Mutating an antibody Fv against a pentapeptide repeat-containing protein

The target is a pentapeptide repeat-containing protein from the Terrabacteria group.

Target sequence: MTKKLKDKDLRATDFRGAYLIAADMRNTDLRAVNFIGADLRDTDFSGANLSTSMYLTQMQINSAKGDVKTLLPSHIQRPSHWIN

Starting Fv, with heavy and light chains each numbered sequentially: VH: EVQLQESGPSLVKPSQTLSLTCSVTGDSINLFYWSWIRKFPGNKLEYMGYINNRGSTLYHPSLKSRISITRDTSKNQYYLQLNSVTTEDTATYYCARGSMFYWGQGTSVTVSS VL: DIVLTQSPATLSVTPGDSVSLSCRASQSISNYLHWYQQKSHESPRLLIKYASTLQSGIPSRFSGSGSGTDFTLSINSVETEDFGMYFCQQSKDLLLTFGGGTKLEIK

This is the structural model for those sequences.
């Protein structure tokens, strides 16, 4: 099941434990979103604003897709495979 | 497409509780966050607060002692309760999804003896 | 709270004039500023999101500019349907706030 959420305002949404595998989250506003325990494998965060998303882990982000425009919380390093 | 519709009384007496319903179609209230906003006479807008997809709330500090936002996921509805109303609570009340995109049609509420 | 100050409070123009409406934030809100039009007895209609992005279905005579604390809504060649209230709104904080509005009226 692929969620199509491109361009959506998702601020403050609680995605705890959500299955977001391969979800299209391009250009979303994800500030203050709770991602604890969420499965983000192949989730596309290109252009998304995750800068104040809560409880993101490096492993969750490493399993996802993104680009140079993706804004990340300060504790998360941009994965090297996100150059596209 | 999401649609939001407010319903409730148009007249409430001072000191009573204002209770409004927002009925949502086109989206599940188990996604996004869902807001109440009001417009006073004189065209001032006030963000009252929200309830998110899992029931957590945020309230405007000036209303925190009097406001309650709740939901019923089985009816896909969320609710506003504003206690101890005065004539200063006379306004048009809107429900809205998120921060900027989808507003209900609004419902006019007068607080008067 | 982030305070948004709109000016002028009222702007009287003749159709065909070009106008600019100002919104100033009490602190930097980056591009998290949105513009609405509201006509009598209607819900607000989103015109511009994220300071400068025109919402789908809005005429191209509307445009937005600015970043940080100073924002402008421009209407090129005002049409009679454009008269009404205009509000700015910030979404930098979870506690959303609105400007006091500018009334655009026919001269």
């Amino acid at each position: 099941m692929t969620k199509k959420l491109k361009d959506k305002d998702l601020r403050a949404t609680d995605f705890r434990g959500a299955y977001l595998i391969a979800a299209d989250m391009r250009n979303t506003d994800l500030r203050a979103v709770n991602f604890i325990g969420a499965d983000l494998r192949d989730t596309d965060f290109s252009g998304a604003n995750l800068s104040t998303s809560m409880y993101l882990t490096q492993m969750q982000i490493n399993s996802a897709k993104g680009d140079v425009k993706t804004l990340l919380p300060s504790h998360i390093q941009r994965p090297s495979h996100w150059i596209n | 497409e999401v649609q939001l519709q407010e319903s409730g009384p148009s007249l409430v007496k001072p000191s009573q509780t204002l209770s409004l319903t927002c009925s949502v179609t086109g989206d599940s209230i188990n996604l996004f966050y869902w807001s109440w906003i009001r417009k006073f006479p004189g065209n001032k807008l006030e963000y009252m607060g929200y309830i998110n997809n899992r029931g957590s709330t945020l309230y405007h500090p000036s209303l925190k002692s009097r406001i309650s936002i709740t939901r019923d996921t089985s009816k896909n509805q969320y609710y506003l309760q504003l206690n101890s109303v005065t004539t200063e609570d006379t306004a048009t009340y809107y429900c809205a999804r998120g921060s900027m995109f989808y507003w209900g049609q609004g419902t006019s509420v007068t607080v008067s003896s | 709270d982030i305070v948004l100050t709109q000016s002028p409070a009222t702007l009287s123009v003749t159709p065909g004039d070009s106008v600019s409406l100002s919104c100033r934030a009490s602190q930097s809100i980056s591009n998290y500023l949105h513009w609405y039009q509201q006509k009598s007895h209607e819900s607000p209609r989103l015109l511009i999101k994220y300071a400068s992005t025109l919402q789908s279905g809005i005429p191209s005579r509307f445009s937005g500019s600015g970043s940080g604390t100073d924002f402008t809504l421009s209407i090129n060649s005002v049409e009679t349907e454009d008269f009404g209230m205009y509000f700015c709104q910030q979404s930098k904080d979870l506690l959303l706030t609105f400007g006091g509005g500018t009334k655009l009226e026919i001269k």

Nothing was tested at the bench, so all structures and binding effects here are computed predictions.

The first step combined heavy Y33F with light Y32H/S91Y and was predicted to bind far worse. Heavy Y33 had rested against target R11, light Y32 had touched target R31 and hydrogen-bonded to N49, and the backbone of light S91 had bonded to both arginines. The mutant could not be placed reliably, leaving the cause unclear, and the starting Fv remained the working design.

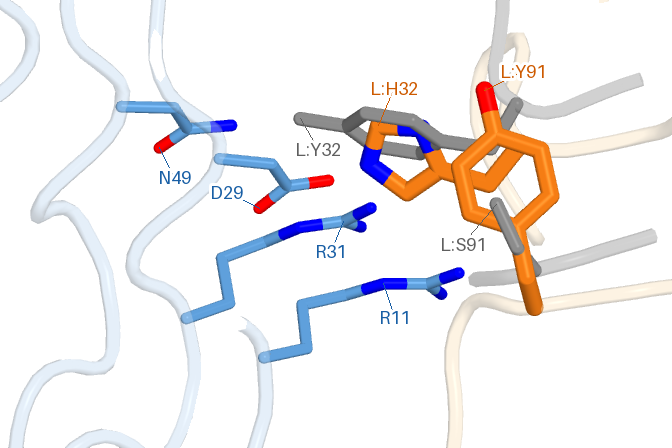
Light Y32H/S91Y near target R11, D29, R31 and N49, with old side chains gray, new ones orange and target residues blue. Here and below, any dashes link polar atoms that lie close in one sampled model; the description keeps to bonds found in a majority of the models.

Light Y50L/S91Y/L94V was strongly disfavored by the calculation and dropped. Light Y50 had grazed target D29, and light L94 had leaned on target A32. Again no trustworthy complex emerged. The shared S91Y suggests that a bulky ring crowded the arginines, but it was never tried alone.

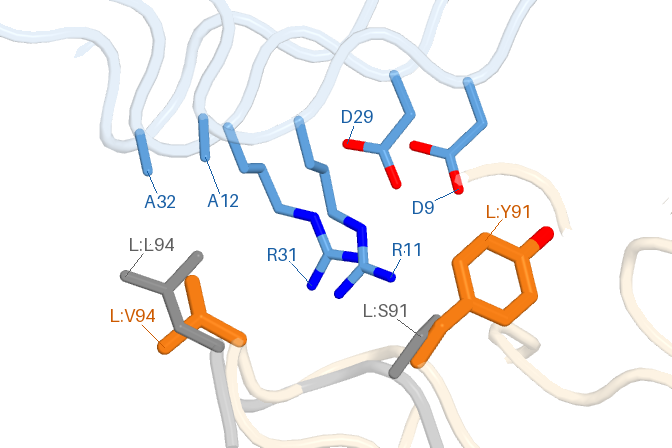
Light S91Y/L94V near target R11, A12, R31 and A32.

Light L96D was expected to enhance affinity and became the working design. Where leucine had hardly reached target R11, aspartate formed a salt bridge with it. Heavy Y33 also gained a hydrogen bond to R11, while heavy S99 lost its bonds to target D9. Pairing the arginine with an opposite charge probably outweighed that loss.

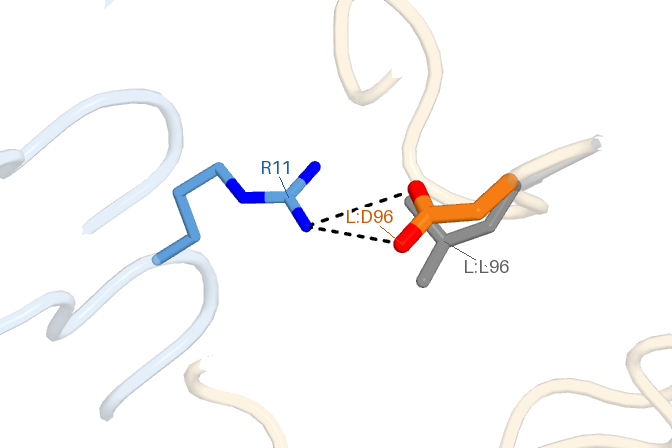
Light L96D beside target R11.

Heavy Y50R/R97S/S99Y was expected to hurt badly and was discarded. It removed the positive charge of heavy R97 near target K8, but also replaced heavy Y50, which lay against target A12, and enlarged heavy S99 beside target D9. Without a dependable structure, these effects could not be separated.

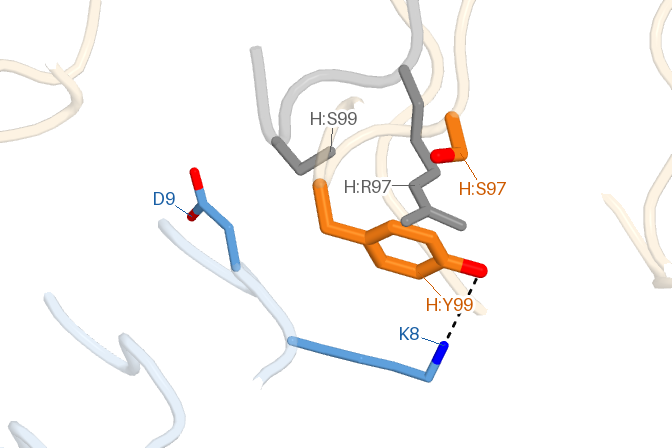
Heavy R97S/S99Y near target K8 and D9.

Heavy F32Y/Y33I with light K92H was predicted to bind better, and all three were carried forward. Heavy Y32 kept the ring contacts with target K8 and L10 and added a bond from its backbone to T13. Heavy I33 gave up target R11 and settled against A12, while the backbone of light H92 bonded to target R31. Heavy S99 also regained its bonds to target D9. The loops seemed to fit more closely, though this step could not show which mutation was responsible.

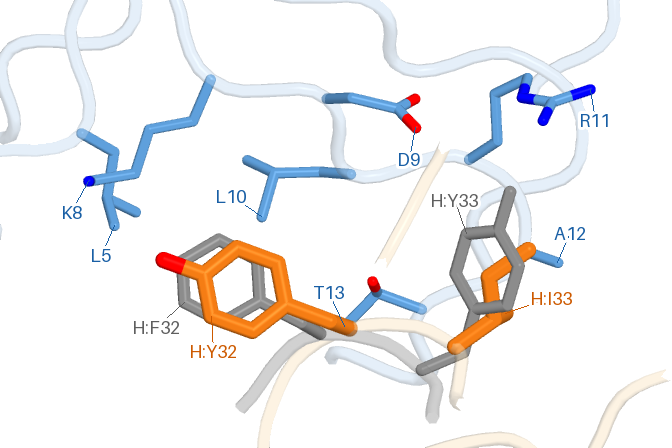
Heavy F32Y/Y33I near target K8, L10, R11, A12 and T13.

Light Y32K/H92K was expected to reduce affinity and was not kept. Light K32 still touched target R31 but lost the tyrosine's hydrogen bond to N49, and light K92 retained the backbone bond to R31. The missing bond and the added positive charge near an arginine were both plausible costs.

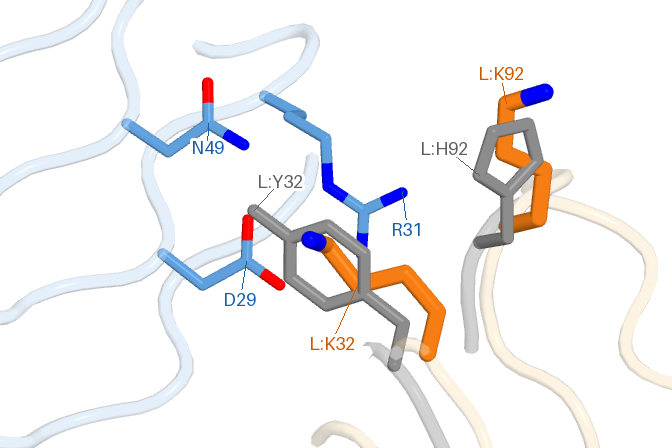
Light Y32K/H92K near target D29, R31 and N49.

The calculation strongly disfavored heavy N53K with light L94Q, so both were dropped. Heavy N53 had hydrogen-bonded to the backbone of target D14, and light L94 had nestled against target R11 and A32. Lysine near an aspartate might look attractive, but it cannot easily copy a short amide's geometry. With no reliable placement, that explanation stayed a guess.

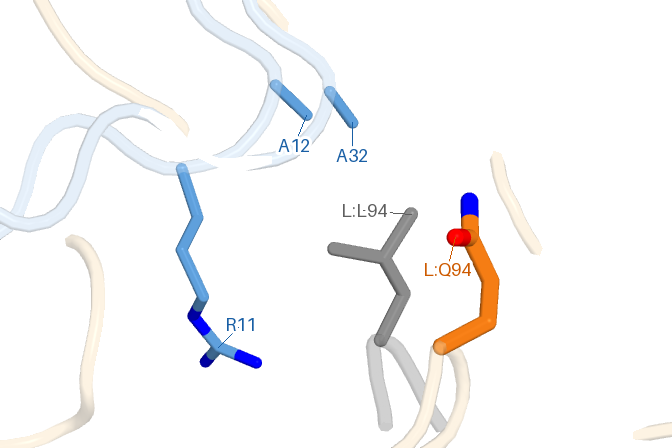
Light L94Q, laid onto the earlier design's pose, near target R11, A12 and A32.

Heavy I33Y with light S91A was predicted to bind much worse and was set aside. Light A91 preserved the backbone bonds to target R11 and R31. Heavy Y33 left target A12 and hydrogen-bonded to D9 and R11, but heavy Y32 lost its bond to target T13 and heavy L31 lost touch with target L10. The larger ring may have unsettled its neighbors.

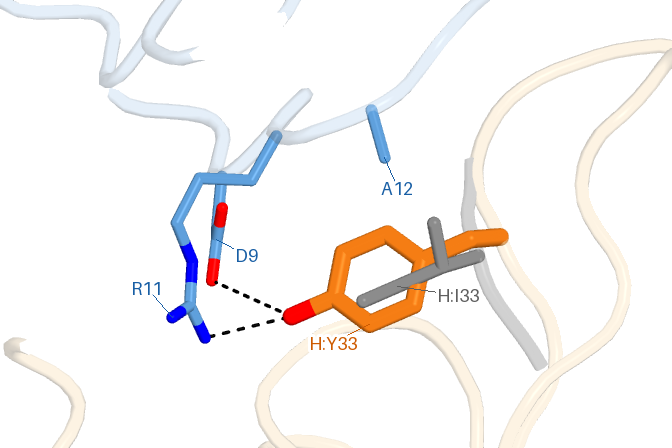
Heavy I33Y near target D9, R11 and A12.

Light S91D/H92E was favored by the calculation and became the new working design. Serine had bonded to target R11 and R31 through its backbone, whereas light D91 formed salt bridges with both, despite sitting near the like-charged target D29. Light E92 lost the backbone bond to R31 and only brushed it. Elsewhere, heavy Y32 gained a hydrogen bond to target K8. The contacts pointed to the aspartate as the likelier contributor.

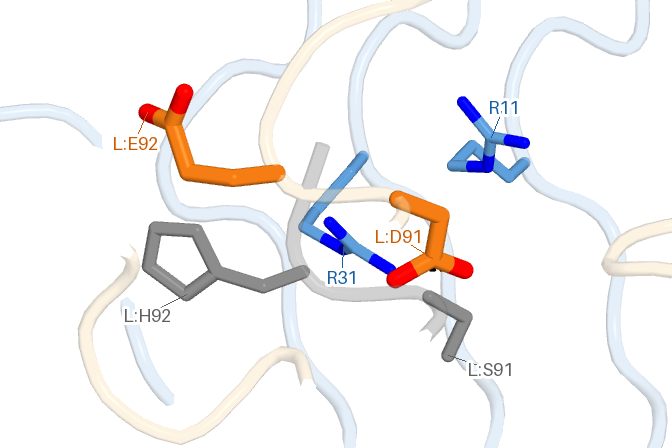
Light S91D/H92E beside target R11 and R31.

Heavy I33Y on its own was expected to reduce affinity sharply, so isoleucine stayed. The tyrosine touched target A12 and hydrogen-bonded to R11, and some nearby contacts returned. However, the bond from heavy Y32 to target T13 vanished again, along with those contacts that heavy F101 had made with target D9 and light D93 with target R11. A compact side chain here apparently let the surrounding loops seat better, which mattered more than its own bonds.

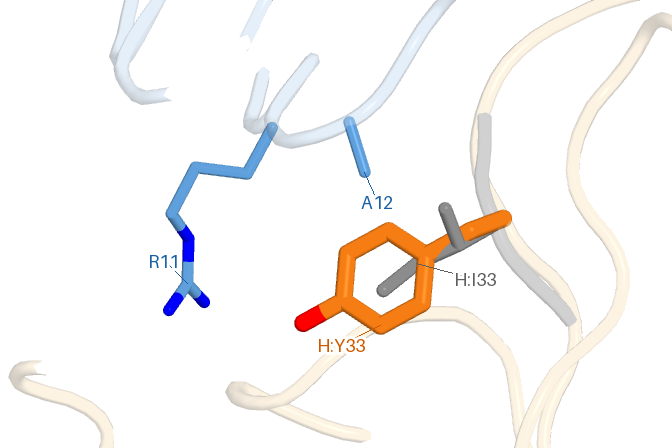
Heavy I33Y near target R11 and A12.

Heavy L31V/G98H with light D93E was predicted to bind far worse and went no further. Heavy L31 had covered the hydrophobic target L10 and F15, heavy G98 had skimmed target D9, and the backbone of light D93 had bonded to target R11. Valine may have been too short or histidine too large, but the structure was too uncertain to tell.

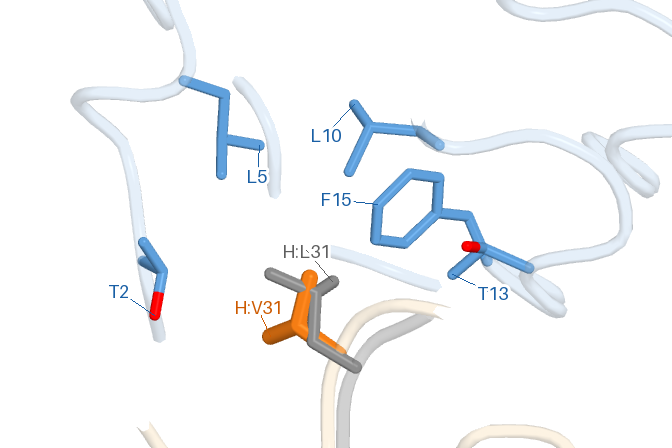
Heavy L31V near target L5, L10, T13 and F15.

Heavy I33L/R54K with light D91P was also expected to hurt greatly and was discarded. Proline kept backbone bonds to target R11 and R31 but could form no salt bridges. Heavy K54 still touched target D14 but lost the arginine's contact and hydrogen bond with target R16. Heavy L33 lay against target R11 and A12, and heavy Y32 lost its bond to target T13. Any of these could have contributed.

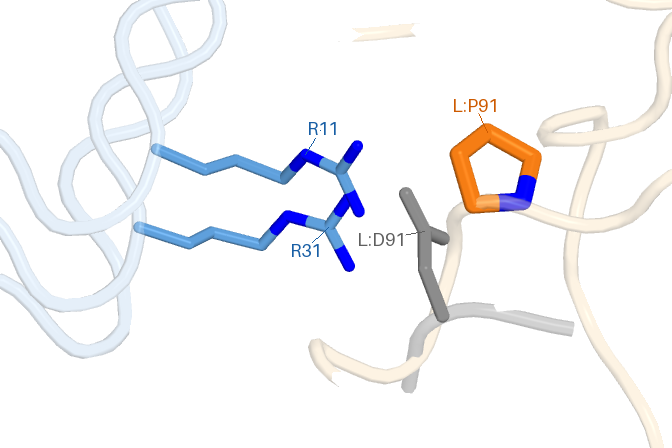
Light D91P beside target R11 and R31.

Heavy Y32L/I33R with light E92Y was heavily disfavored, leaving the working design unchanged. Heavy L32 still touched target K8 and L10 but lacked the bonds to K8 and T13. Heavy R33 gained a salt bridge with target D9, at the price of placing a positive charge beside R11. Light Y92, like the glutamate, scarcely met target R31, so the heavy mutations were the likelier cause.

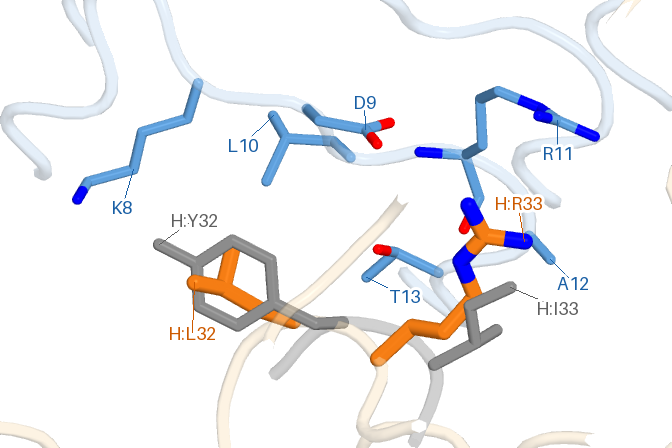
Heavy Y32L/I33R near target K8, D9, R11 and T13.

Light D91V alone was predicted to bind worse, and the aspartate was retained. Valine touched target R11 and made backbone bonds to R11 and R31, but the salt bridges were gone. This supported the idea that the charge was worth having, even close to target D29.

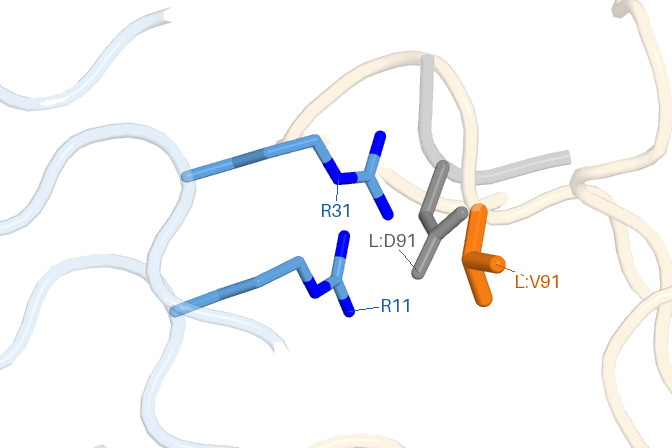
Light D91V beside target R11 and R31.

A large drop in affinity was expected for heavy G98R with light L94I, and neither was kept. Heavy G98 had been just within reach of target D9, and light L94 by then only grazed target R11, A12 and A32. The mutant had no credible placement, and those faint contacts did not explain why.

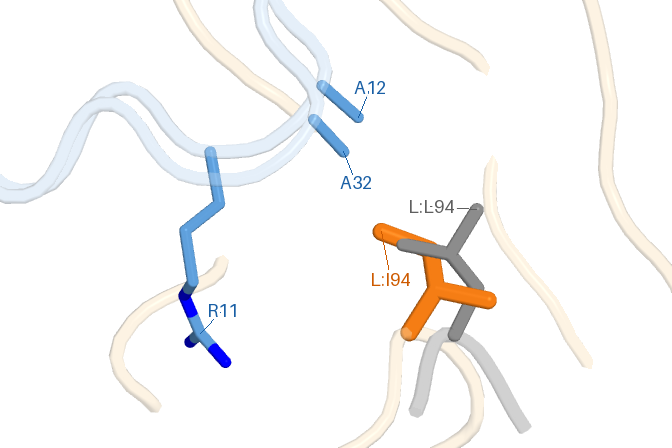
Light L94I near target R11, A12 and A32.

Heavy Y50I/G98L with light Y50W was predicted to bind much worse and was dropped, again without a reliable structure. Light Y50 had hydrogen-bonded to target D29, while heavy Y50 had only skirted target A12. Every replacement of heavy G98 came with such a result, hinting that its loop needed glycine's small size or flexibility, though other mutations were always present.

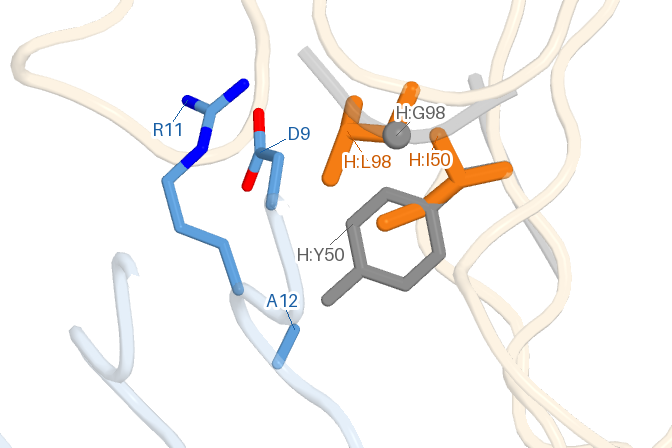
Heavy Y50I/G98L near target D9, R11 and A12.

Heavy Y32W was strongly disfavored by the calculation, so tyrosine stayed. Tryptophan lay against target K8, D9 and L10 as before, but the hydrogen bond to K8 and the backbone bond to T13 disappeared. Ring contact alone seemed insufficient, and tyrosine's size and hydroxyl probably suited the site better.

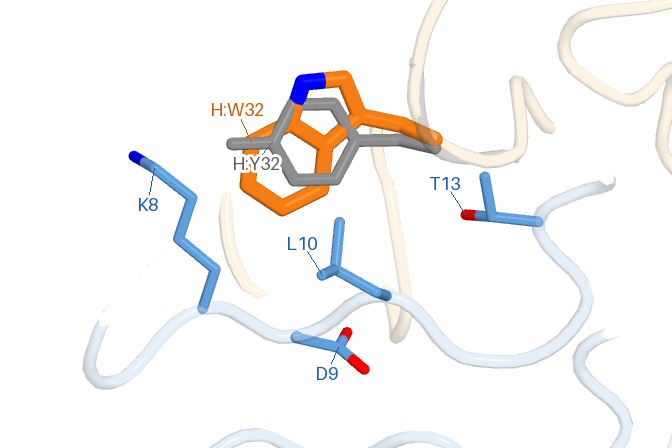
Heavy Y32W near target K8, D9, L10 and T13.

The best design overall carried heavy F32Y/Y33I and light S91D/K92E/L96D. It was predicted to bind far better than the starting Fv, with a confidently modelled interface.

Final sequences: VH: EVQLQESGPSLVKPSQTLSLTCSVTGDSINLYIWSWIRKFPGNKLEYMGYINNRGSTLYHPSLKSRISITRDTSKNQYYLQLNSVTTEDTATYYCARGSMFYWGQGTSVTVSS VL: DIVLTQSPATLSVTPGDSVSLSCRASQSISNYLHWYQQKSHESPRLLIKYASTLQSGIPSRFSGSGSGTDFTLSINSVETEDFGMYFCQQDEDLLDTFGGGTKLEIK

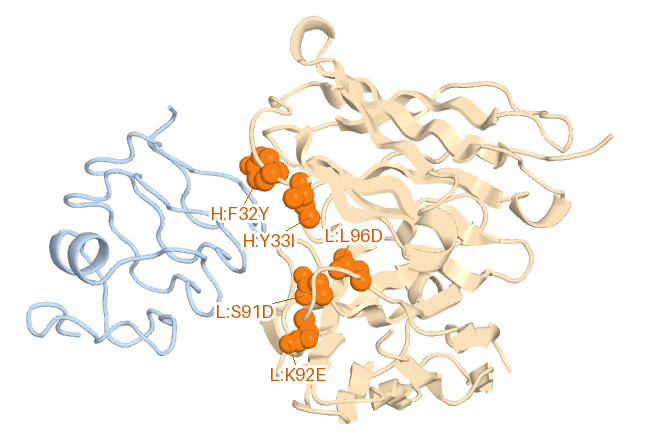
The final complex, with the target pale blue, the binder pale orange and side chains that differ from the start as orange spheres.

For this target, the predictions favor short acidic side chains facing its arginines: light D91 bridging target R11 and R31, and light D96 pairing with R11. They also favor tyrosine at heavy 32, along target K8 to L10, and a compact isoleucine at heavy 33 against target A12.

The supporting contacts were never varied alone, so the case for them is weaker. They comprised hydrophobic heavy L31 on target L10 and F15, heavy N53 and R54 bonding to the target backbone at D14 and R16, heavy S99 and F101 at target D9, and light Y32 and Y50 bonding to target N49 and D29.

The predictions argue against larger rings at heavy 32 and 33 and against removing the charge at light 91. More tentatively, they discourage adding positive charge beside the target's arginines or replacing heavy G98.